The target is a MoaD/ThiS family protein from a Planctomycetaceae bacterium, and the binder is a nanobody (VHH) of 115 residues. The starting design has no well-defined place on the target, so none of its contacts can be trusted. All structures and outcomes described here are computed, and none is an experimental measurement.

Target sequence: MLVVNLGSMSHITVEFFGIPRERAGTSCVQIEATTLGQVVEQLAGQFPEFANHCFDDNEISTHCLVAVNAIHFTRDLNWKLAPGDTVQFLSADVGG

Starting design: EVQLVESGGGLVQAGESLRLSCAASGSISNIEWMGWYRQPPGKQREGVAAIYSDGRTYYAESVKGRFAISKANAKNTVYLQMNSLRPEDTAVYYCKVIAGIQSYWGQGTQVTVSS

Predicted complex (target, then binder):
């Protein structure tokens, strides 16, 4: 099988916790993305109730924290993702 | 006021073990993430291990198989069991806790591993 561009076939595991998990209706999903921004775009299309909570005009809302590989917290949508990377969405709400 | 207090650091020989603890000294609720970072001499702080509210864990590659993170939910306490310590594990170890939009850091505990 010819593999032309490994980056274009980046399978990213997205994991949801707390209110993000409740709104997504699942604990995880696989998506193809090479940047965090592409993750945001695809999640907004697939999980509208999650997106209403975690995204504001395709930016990460103040209600959500995002980590790459569980420990690198970021809001930079240009963050590059490699195959096998994971992205975690957590609630930023104290009472939620 | 919430403070995180690390304990369990010290000086040990290579191959030995230490167990770090980090306990919140105040009211803290809705803890969603707890983790350990370390700052080796002359280097930037780096992530070591993390545990999520549902028990999922993460480890840096350099410690995988040697370190184990765990928590005691009733005590708002996170632990780091460090086995088979190496001189390169020498660092100040910090705990971090995320609850809602608030992030809390401990003051750090020194771990020194001599050969």
């Amino acid at each position: 099988m010819l593999v032309v561009n490994l980056g274009s076939m980046s399978h990213i595991t997205v994991e949801f916790f707390g209110i993000p998990r409740e709104r997504a209706g699942t604990s995880c999903v696989q998506i193809e993305a090479t940047t965090l921004g592409q993750v945001v775009e695809q999640l907004a299309g697939q999980f509208p109730e999650f997106a209403n909570h975690c995204f504001d005009d395709n930016e990460i809302s103040t209600h959500c924290l995002v980590a790459v590989n569980a420990i690198h917290f970021t809001r930079d949508l240009n963050w590059k993702l490699a195959p096998g990377d994971t992205v975690q969405f957590l609630s930023a709400d104290v009472g939620g | 006021e919430v403070q995180l207090v690390e304990s369990g650091g010290g000086l040990v020989q290579a191959g030995e073990s230490l167990r770090l603890s980090c306990a919140a000294s105040g009211s803290i609720s809705n803890i969603e993430w707890m983790g350990w970072y370390r700052q080796p001499p002359g280097k930037q702080r780096e992530g070591v291990a993390a545990i999520y509210s549902d028990g999922r864990t993460y480890y840096a590659e350099s410690v995988k198989g040697r370190f184990a993170i765990s928590k005691a939910n009733a005590k708002n306490t996170v632990y780091l069991q460090m086995n088979s310590l190496r001189p390169e594990d020498t660092a100040v170890y910090y705990c971090k806790v995320i609850a809602g939009i608030q992030s809390y850091w401990g003051q750090g505990t020194q771990v020194t591993v001599s050969s």

Residues are numbered sequentially along each chain, without an antibody numbering scheme. Every swap is in the binder and is made on the running best, initially the starting design.

## Trial 1: position 102

Q102->M, in CDR3, presumably leaves the binder on par with the running best in predicted binding. Methionine replaces a polar amide with a flexible, nonpolar chain. The binder's placement is uncertain with either residue, so there are no contacts to compare, and the swap is not kept.

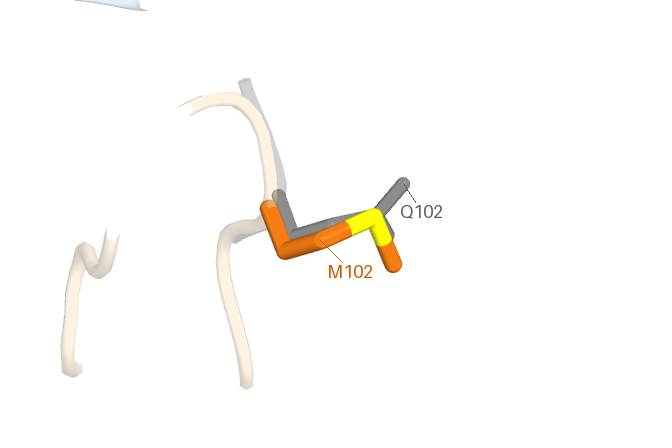
Q102->M, with no target residue near enough to draw; close-ups show the old side chain in gray, the new one in orange and target residues in blue. These views use one predicted model apiece and draw its polar contacts as dashes; some don't hold up in repeat predictions, and the text doesn't count them.

## Trial 2: positions 52 and 56

Y52->G/R56->P is a predicted downgrade to binding. Glycine removes an aromatic ring from CDR2 and loosens the backbone, while proline removes a positive charge and restricts it. Neither design docks convincingly, so contacts cannot explain the loss or apportion it between the swaps. Both are dropped.

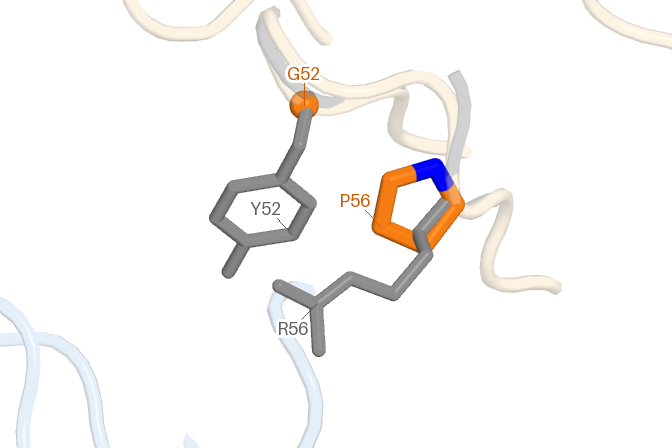
Y52->G/R56->P, with the old binder laid onto the new pose and no target residue near enough to draw.

## Trial 3: position 56

For R56->M, the predicted change in binding is a decrease. Methionine keeps much of arginine's length but has no charge, and the pose remains unresolved. Since this swap comes alone, it suggests that the charged end of R56 is useful, although no partner can yet be identified. The arginine stays.

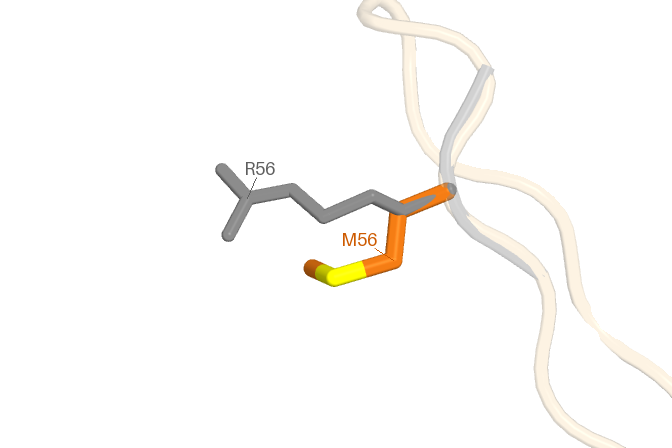
R56->M, with the old binder laid onto the new pose and no target residue near enough to draw.

## Trial 4: position 100

With G100->D, the predicted affinity for the target stays about where it was. Aspartate adds a short, acidic side chain to CDR3, but the binder still finds no reliable position. The starting design remains the running best.

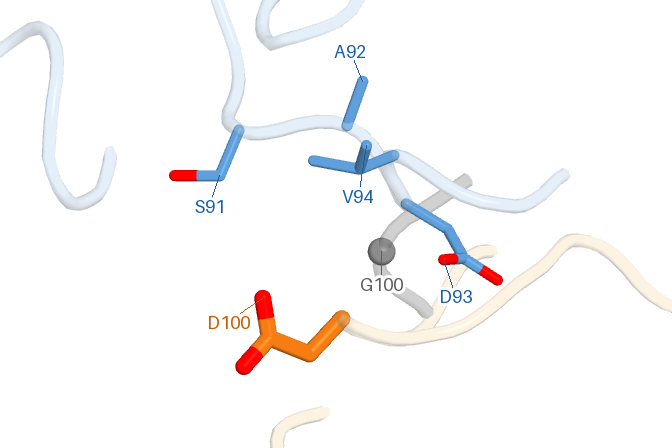
G100->D, with target residues S91, A92, D93 and V94.

## Trial 5: position 96

Carrying K96->F, the binder is expected to attach to the target far more firmly. A defined pose now emerges, in which the new phenylalanine, at the base of CDR3, rests against target F73 and L90.

These two strand residues offer a hydrophobic surface. Lysine would have to shed water from its charged tip to lie there, whereas an aromatic ring is readily buried. That difference plausibly lets the binder settle onto this face of the target. The variant becomes the running best.

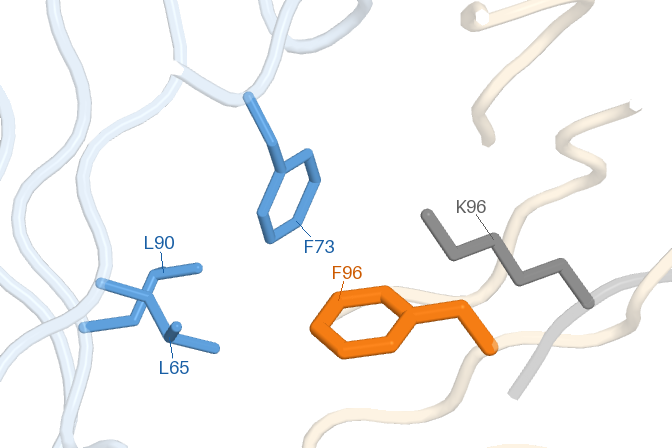
K96->F, with target residues L65, F73 and L90.

## Trial 6: position 33

Relative to the running best, W33->H seems to disfavor formation of the modelled complex. The CDR1 tryptophan spans target F17, A70, Q88 and L90, and histidine retains only A70. Binder A50 gains a contact with A70, but framework Y37 loses its hydrogen bond to the A70 backbone and its contacts with target I71 and F73.

The smaller, more polar ring probably cannot cover this broad and mostly nonpolar patch. W33 is retained.

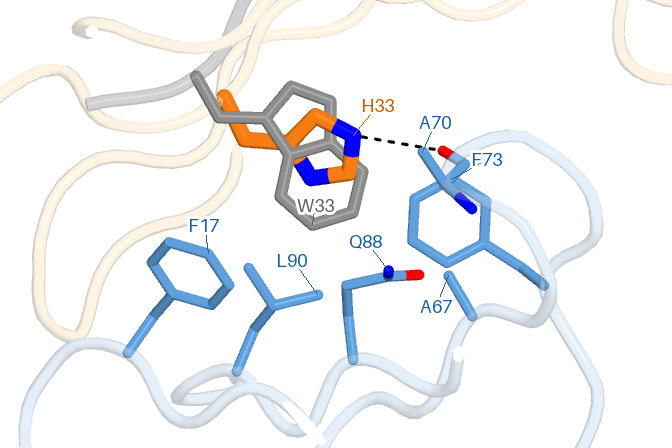
W33->H, with target residues F17, A67, A70, F73, Q88 and L90.

## Trial 7: positions 50 and 58

In predicted binding, A50->S/Y58->V presumably puts the binder level with the running best. In CDR2, A50 only grazes target A70 and I71, whereas serine sits against A70 and hydrogen-bonds to its backbone. Y58 covers target N69, A70 and I71, while the shorter valine reaches only I71. Framework W105 picks up target L65, and binder Y37 again loses its hydrogen bond and its packing.

Gains and losses may cancel, though the swaps cannot be judged separately. Neither is carried forward.

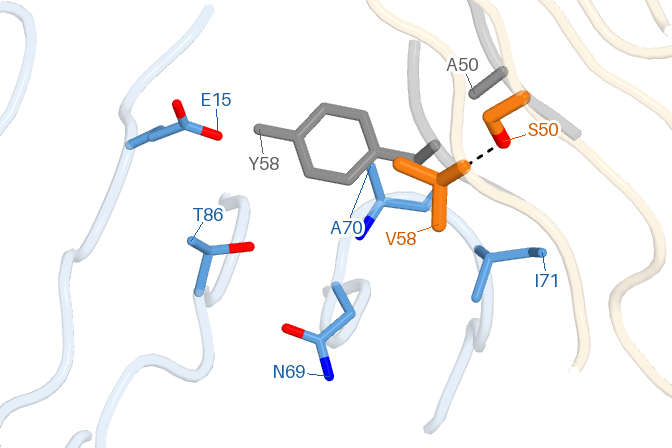
A50->S/Y58->V, with target residues E15, N69, A70, I71 and T86.

## Trial 8: position 100

G100->T is best read as a neutral swap for predicted binding. Glycine just brushes target G18, and threonine makes similarly faint contact with G18 and I19. Binder Y37 loses its hydrogen bond to target A70, and both Y37 and Y58 lose touch with target I71, without an evident cost. Position 100 appears to lie at the rim of the interface, where a small side chain adds little. Glycine stays.

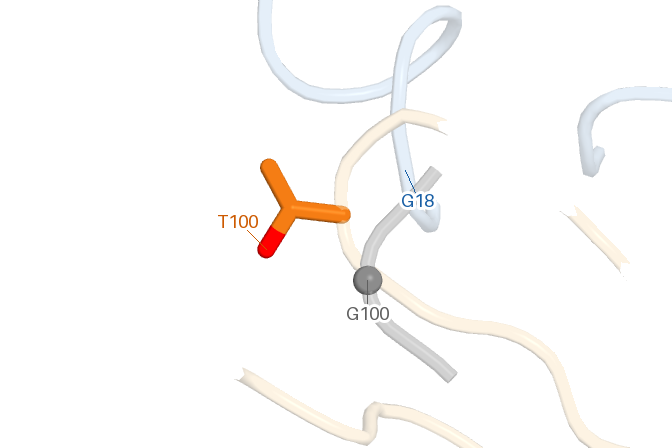
G100->T, with target residue G18.

## Trial 9: position 52

The predicted effect of Y52->F on binding is a large increase. The CDR2 tyrosine hydrogen-bonds to target E15 and Q88 and lies against E15, F17 and A70. Phenylalanine, lacking only the hydroxyl, keeps just the nonpolar contacts with F17 and A70. Elsewhere, binder Y58 gains a hydrogen bond to target T86, and binder S103 loses one to the backbone of target S91.

The contacts alone do not account for so large a gain. One possibility is that the hydroxyl's bonds fail to repay the cost of removing it from water, or hold the loop in a less favorable position. A hydrogen bond in a model is not necessarily a net benefit. The F52 variant becomes the running best.

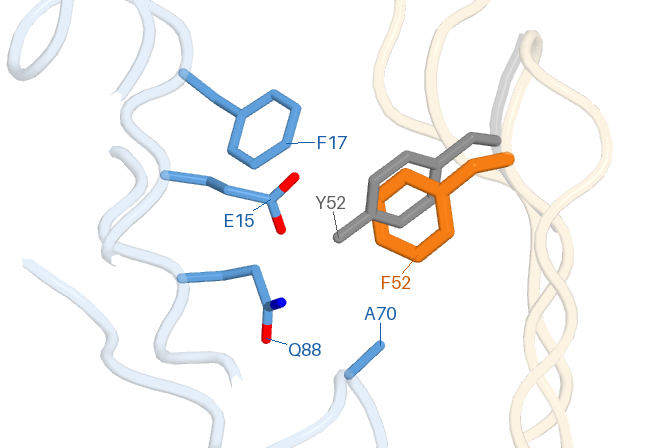
Y52->F, with target residues E15, F17, A70 and Q88.

## Trial 10: positions 52 and 98

With F52->M/I98->L, the predicted affinity rises. Methionine gives up phenylalanine's contacts with target F17 and A70 and lies against Q88 instead. In CDR3, leucine meets target F17 and L90, just as isoleucine does. Binder W33 also gains a contact with target A67.

Both swaps preserve nonpolar character while changing shape, which may let the side chains around W33 fit more closely. Neither can be credited alone, but an aromatic ring is evidently not required at position 52. Both enter the running best.

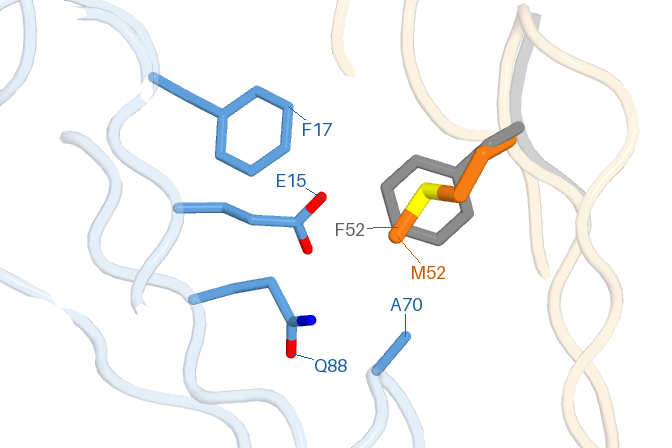
F52->M, with target residues E15, F17, A70 and Q88.

## Trial 11: position 104

Carrying Y104->T, the binder is expected to hold the target about as firmly as before. Neither the large aromatic residue nor the small polar one makes a lasting contact from this CDR3 position. Binder L98 loses its contact with target L90, apparently at little cost. The swap is not adopted.

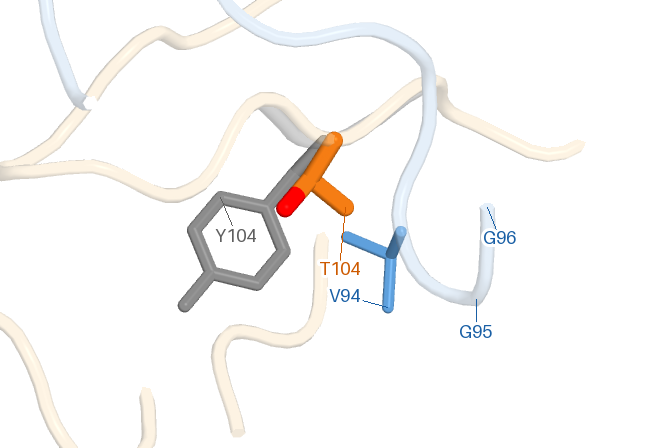
Y104->T, with target residues V94, G95 and G96.

## Trial 12: position 104

Relative to the running best, Y104->F seems to leave predicted complex formation unaffected. This is the same chemical change as in trial 9, but here neither ring engages the target consistently. Removing a hydroxyl probably matters little when it is outside the interface. Y104 stays.

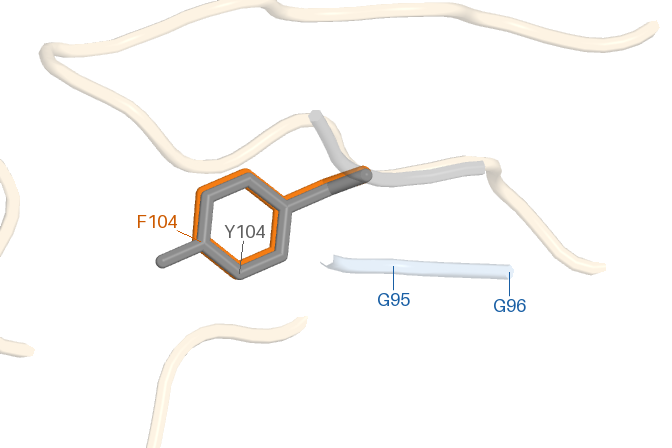
Y104->F, with target residues G95 and G96.

## Trial 13: position 104

Y104->H presumably leaves the binder comparable to the running best in modelled binding. Histidine offers a smaller ring that can donate and accept hydrogen bonds, yet it finds no stable partner either. The nearby end of the target chain consists of glycines, which offer no side chains to grip. The running best is unchanged.

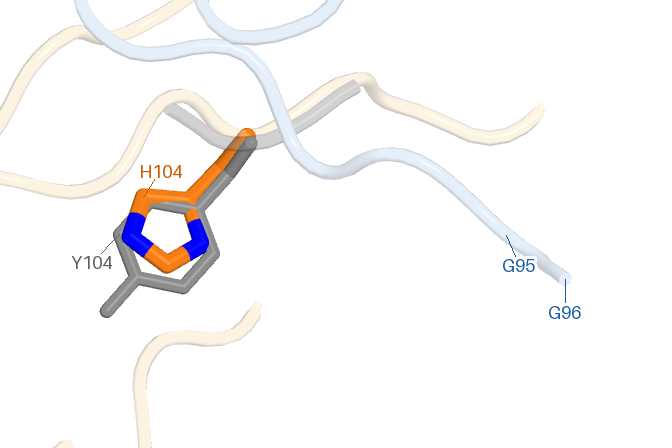
Y104->H, with target residues G95 and G96.

## Trial 14: positions 98 and 104

L98->V/Y104->I amounts to a neutral pair of swaps for predicted binding. The shorter valine keeps leucine's contact with target F17 but no longer reaches L90. Isoleucine at 104 stays out of the interface, and binder S103 regains its hydrogen bond to the target S91 backbone.

As in trial 11, the contact between position 98 and L90 appears dispensable while a nonpolar side chain still covers F17. Neither swap is kept.

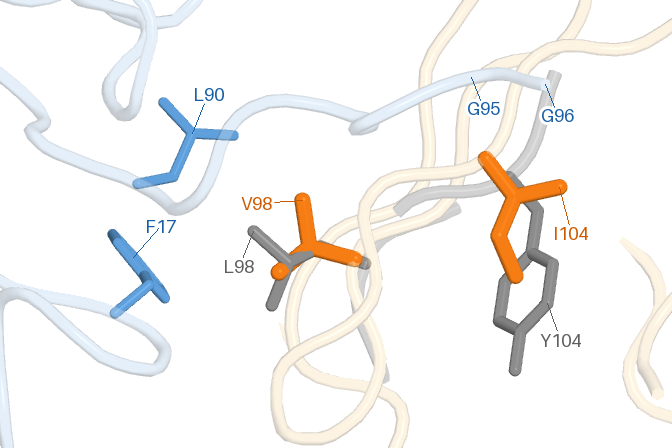
L98->V/Y104->I, with target residues F17, L90, G95 and G96.

## Trial 15: positions 33 and 101

For W33->F/I101->T, the computed change in binding is a decrease. Tryptophan here reaches target F17, A67, A70, F73, Q88 and L90, while phenylalanine holds only A70 and L90. In CDR3, T101 keeps isoleucine's contact with target G18, adds I19, and hydrogen-bonds through its backbone to target S91. Binder M52 and F96 gain contacts with target F17 and L65, respectively, but binder Y58 loses its contact with target I71 and its hydrogen bond to T86.

The swaps are not separated, so threonine may share the responsibility. Together with trial 6, however, the result suggests that position 33 needs the breadth of tryptophan's fused rings. Both swaps are dropped.

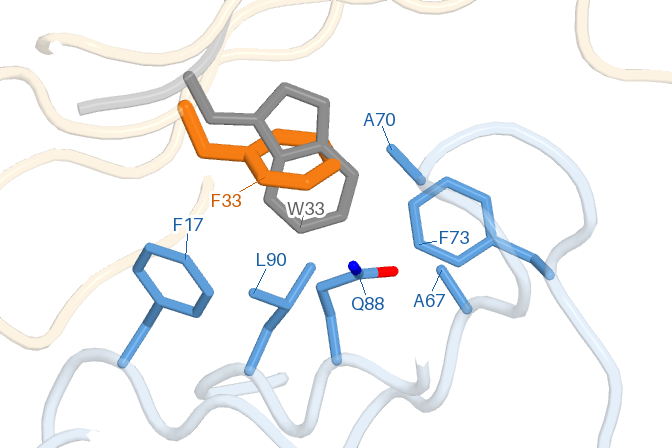
W33->F, with target residues F17, A67, A70, F73, Q88 and L90.

## Trial 16: position 98

With L98->D, the predicted affinity falls sharply. Leucine nestles against target F17 and L90, whereas aspartate makes only glancing contact with them. Binder I101 also loses its contact with target G18.

Because the small valine is tolerated in trial 14, size alone is an unlikely cause. More probably, a carboxylate is costly to bury beside hydrophobic residues that cannot replace its water. L98 is retained.

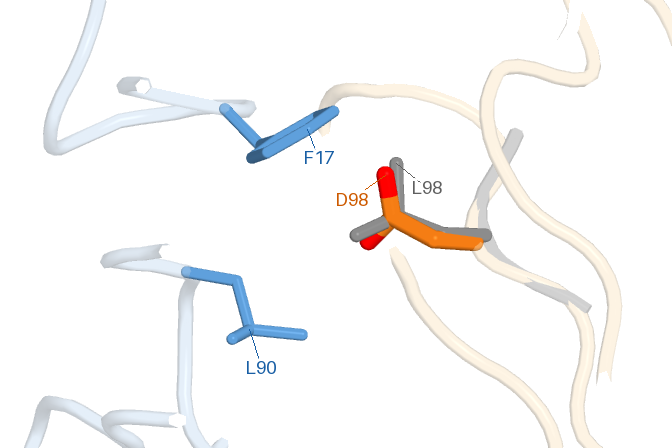
L98->D, with target residues F17 and L90.

## The overall best

The best design comes from trial 10 and differs from the start by Y52->M/K96->F/I98->L. Its predicted binding is far better, and its interface is modelled with confidence.

Final design: EVQLVESGGGLVQAGESLRLSCAASGSISNIEWMGWYRQPPGKQREGVAAIMSDGRTYYAESVKGRFAISKANAKNTVYLQMNSLRPEDTAVYYCFVLAGIQSYWGQGTQVTVSS

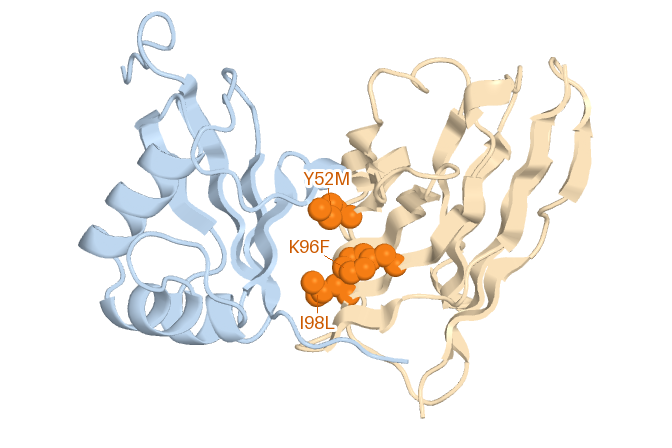
The whole final complex, with the target in pale blue, the binder in pale orange and the side chains that differ from the start as orange spheres.

## What the predictions favor

The predictions favor nonpolar coverage of the target face formed by F17, A67, A70, I71, F73 and L90. Binder W33 spans much of it, supported by L98 against F17 and L90 and by framework Y37 and W105 against F73. Position 98 suits an aliphatic side chain. Phenylalanine is strongly preferred to lysine at 96, although F96 is not among the final model's steady contacts, so avoiding the charge may be part of its benefit. Position 52 favors a nonpolar residue without a hydroxyl, such as phenylalanine or methionine.

Polar contacts complete the final interface. Binder E32 forms a salt bridge with target R21, and binder R56 forms one with target E15, which may explain the preference for arginine there. Binder Y37 and Y58 hydrogen-bond to the target's A70 backbone and T86, respectively, though designs lacking these bonds can fare about as well. Positions 100, 102 and 104 show little preference among the residues tried, with 102 examined only before a pose emerges.

The changes to avoid, according to the models, are a smaller ring at 33, loss of the arginine at 56 and, above all, lysine at 96 or aspartate at 98, which place a charge beside the target's hydrophobic face.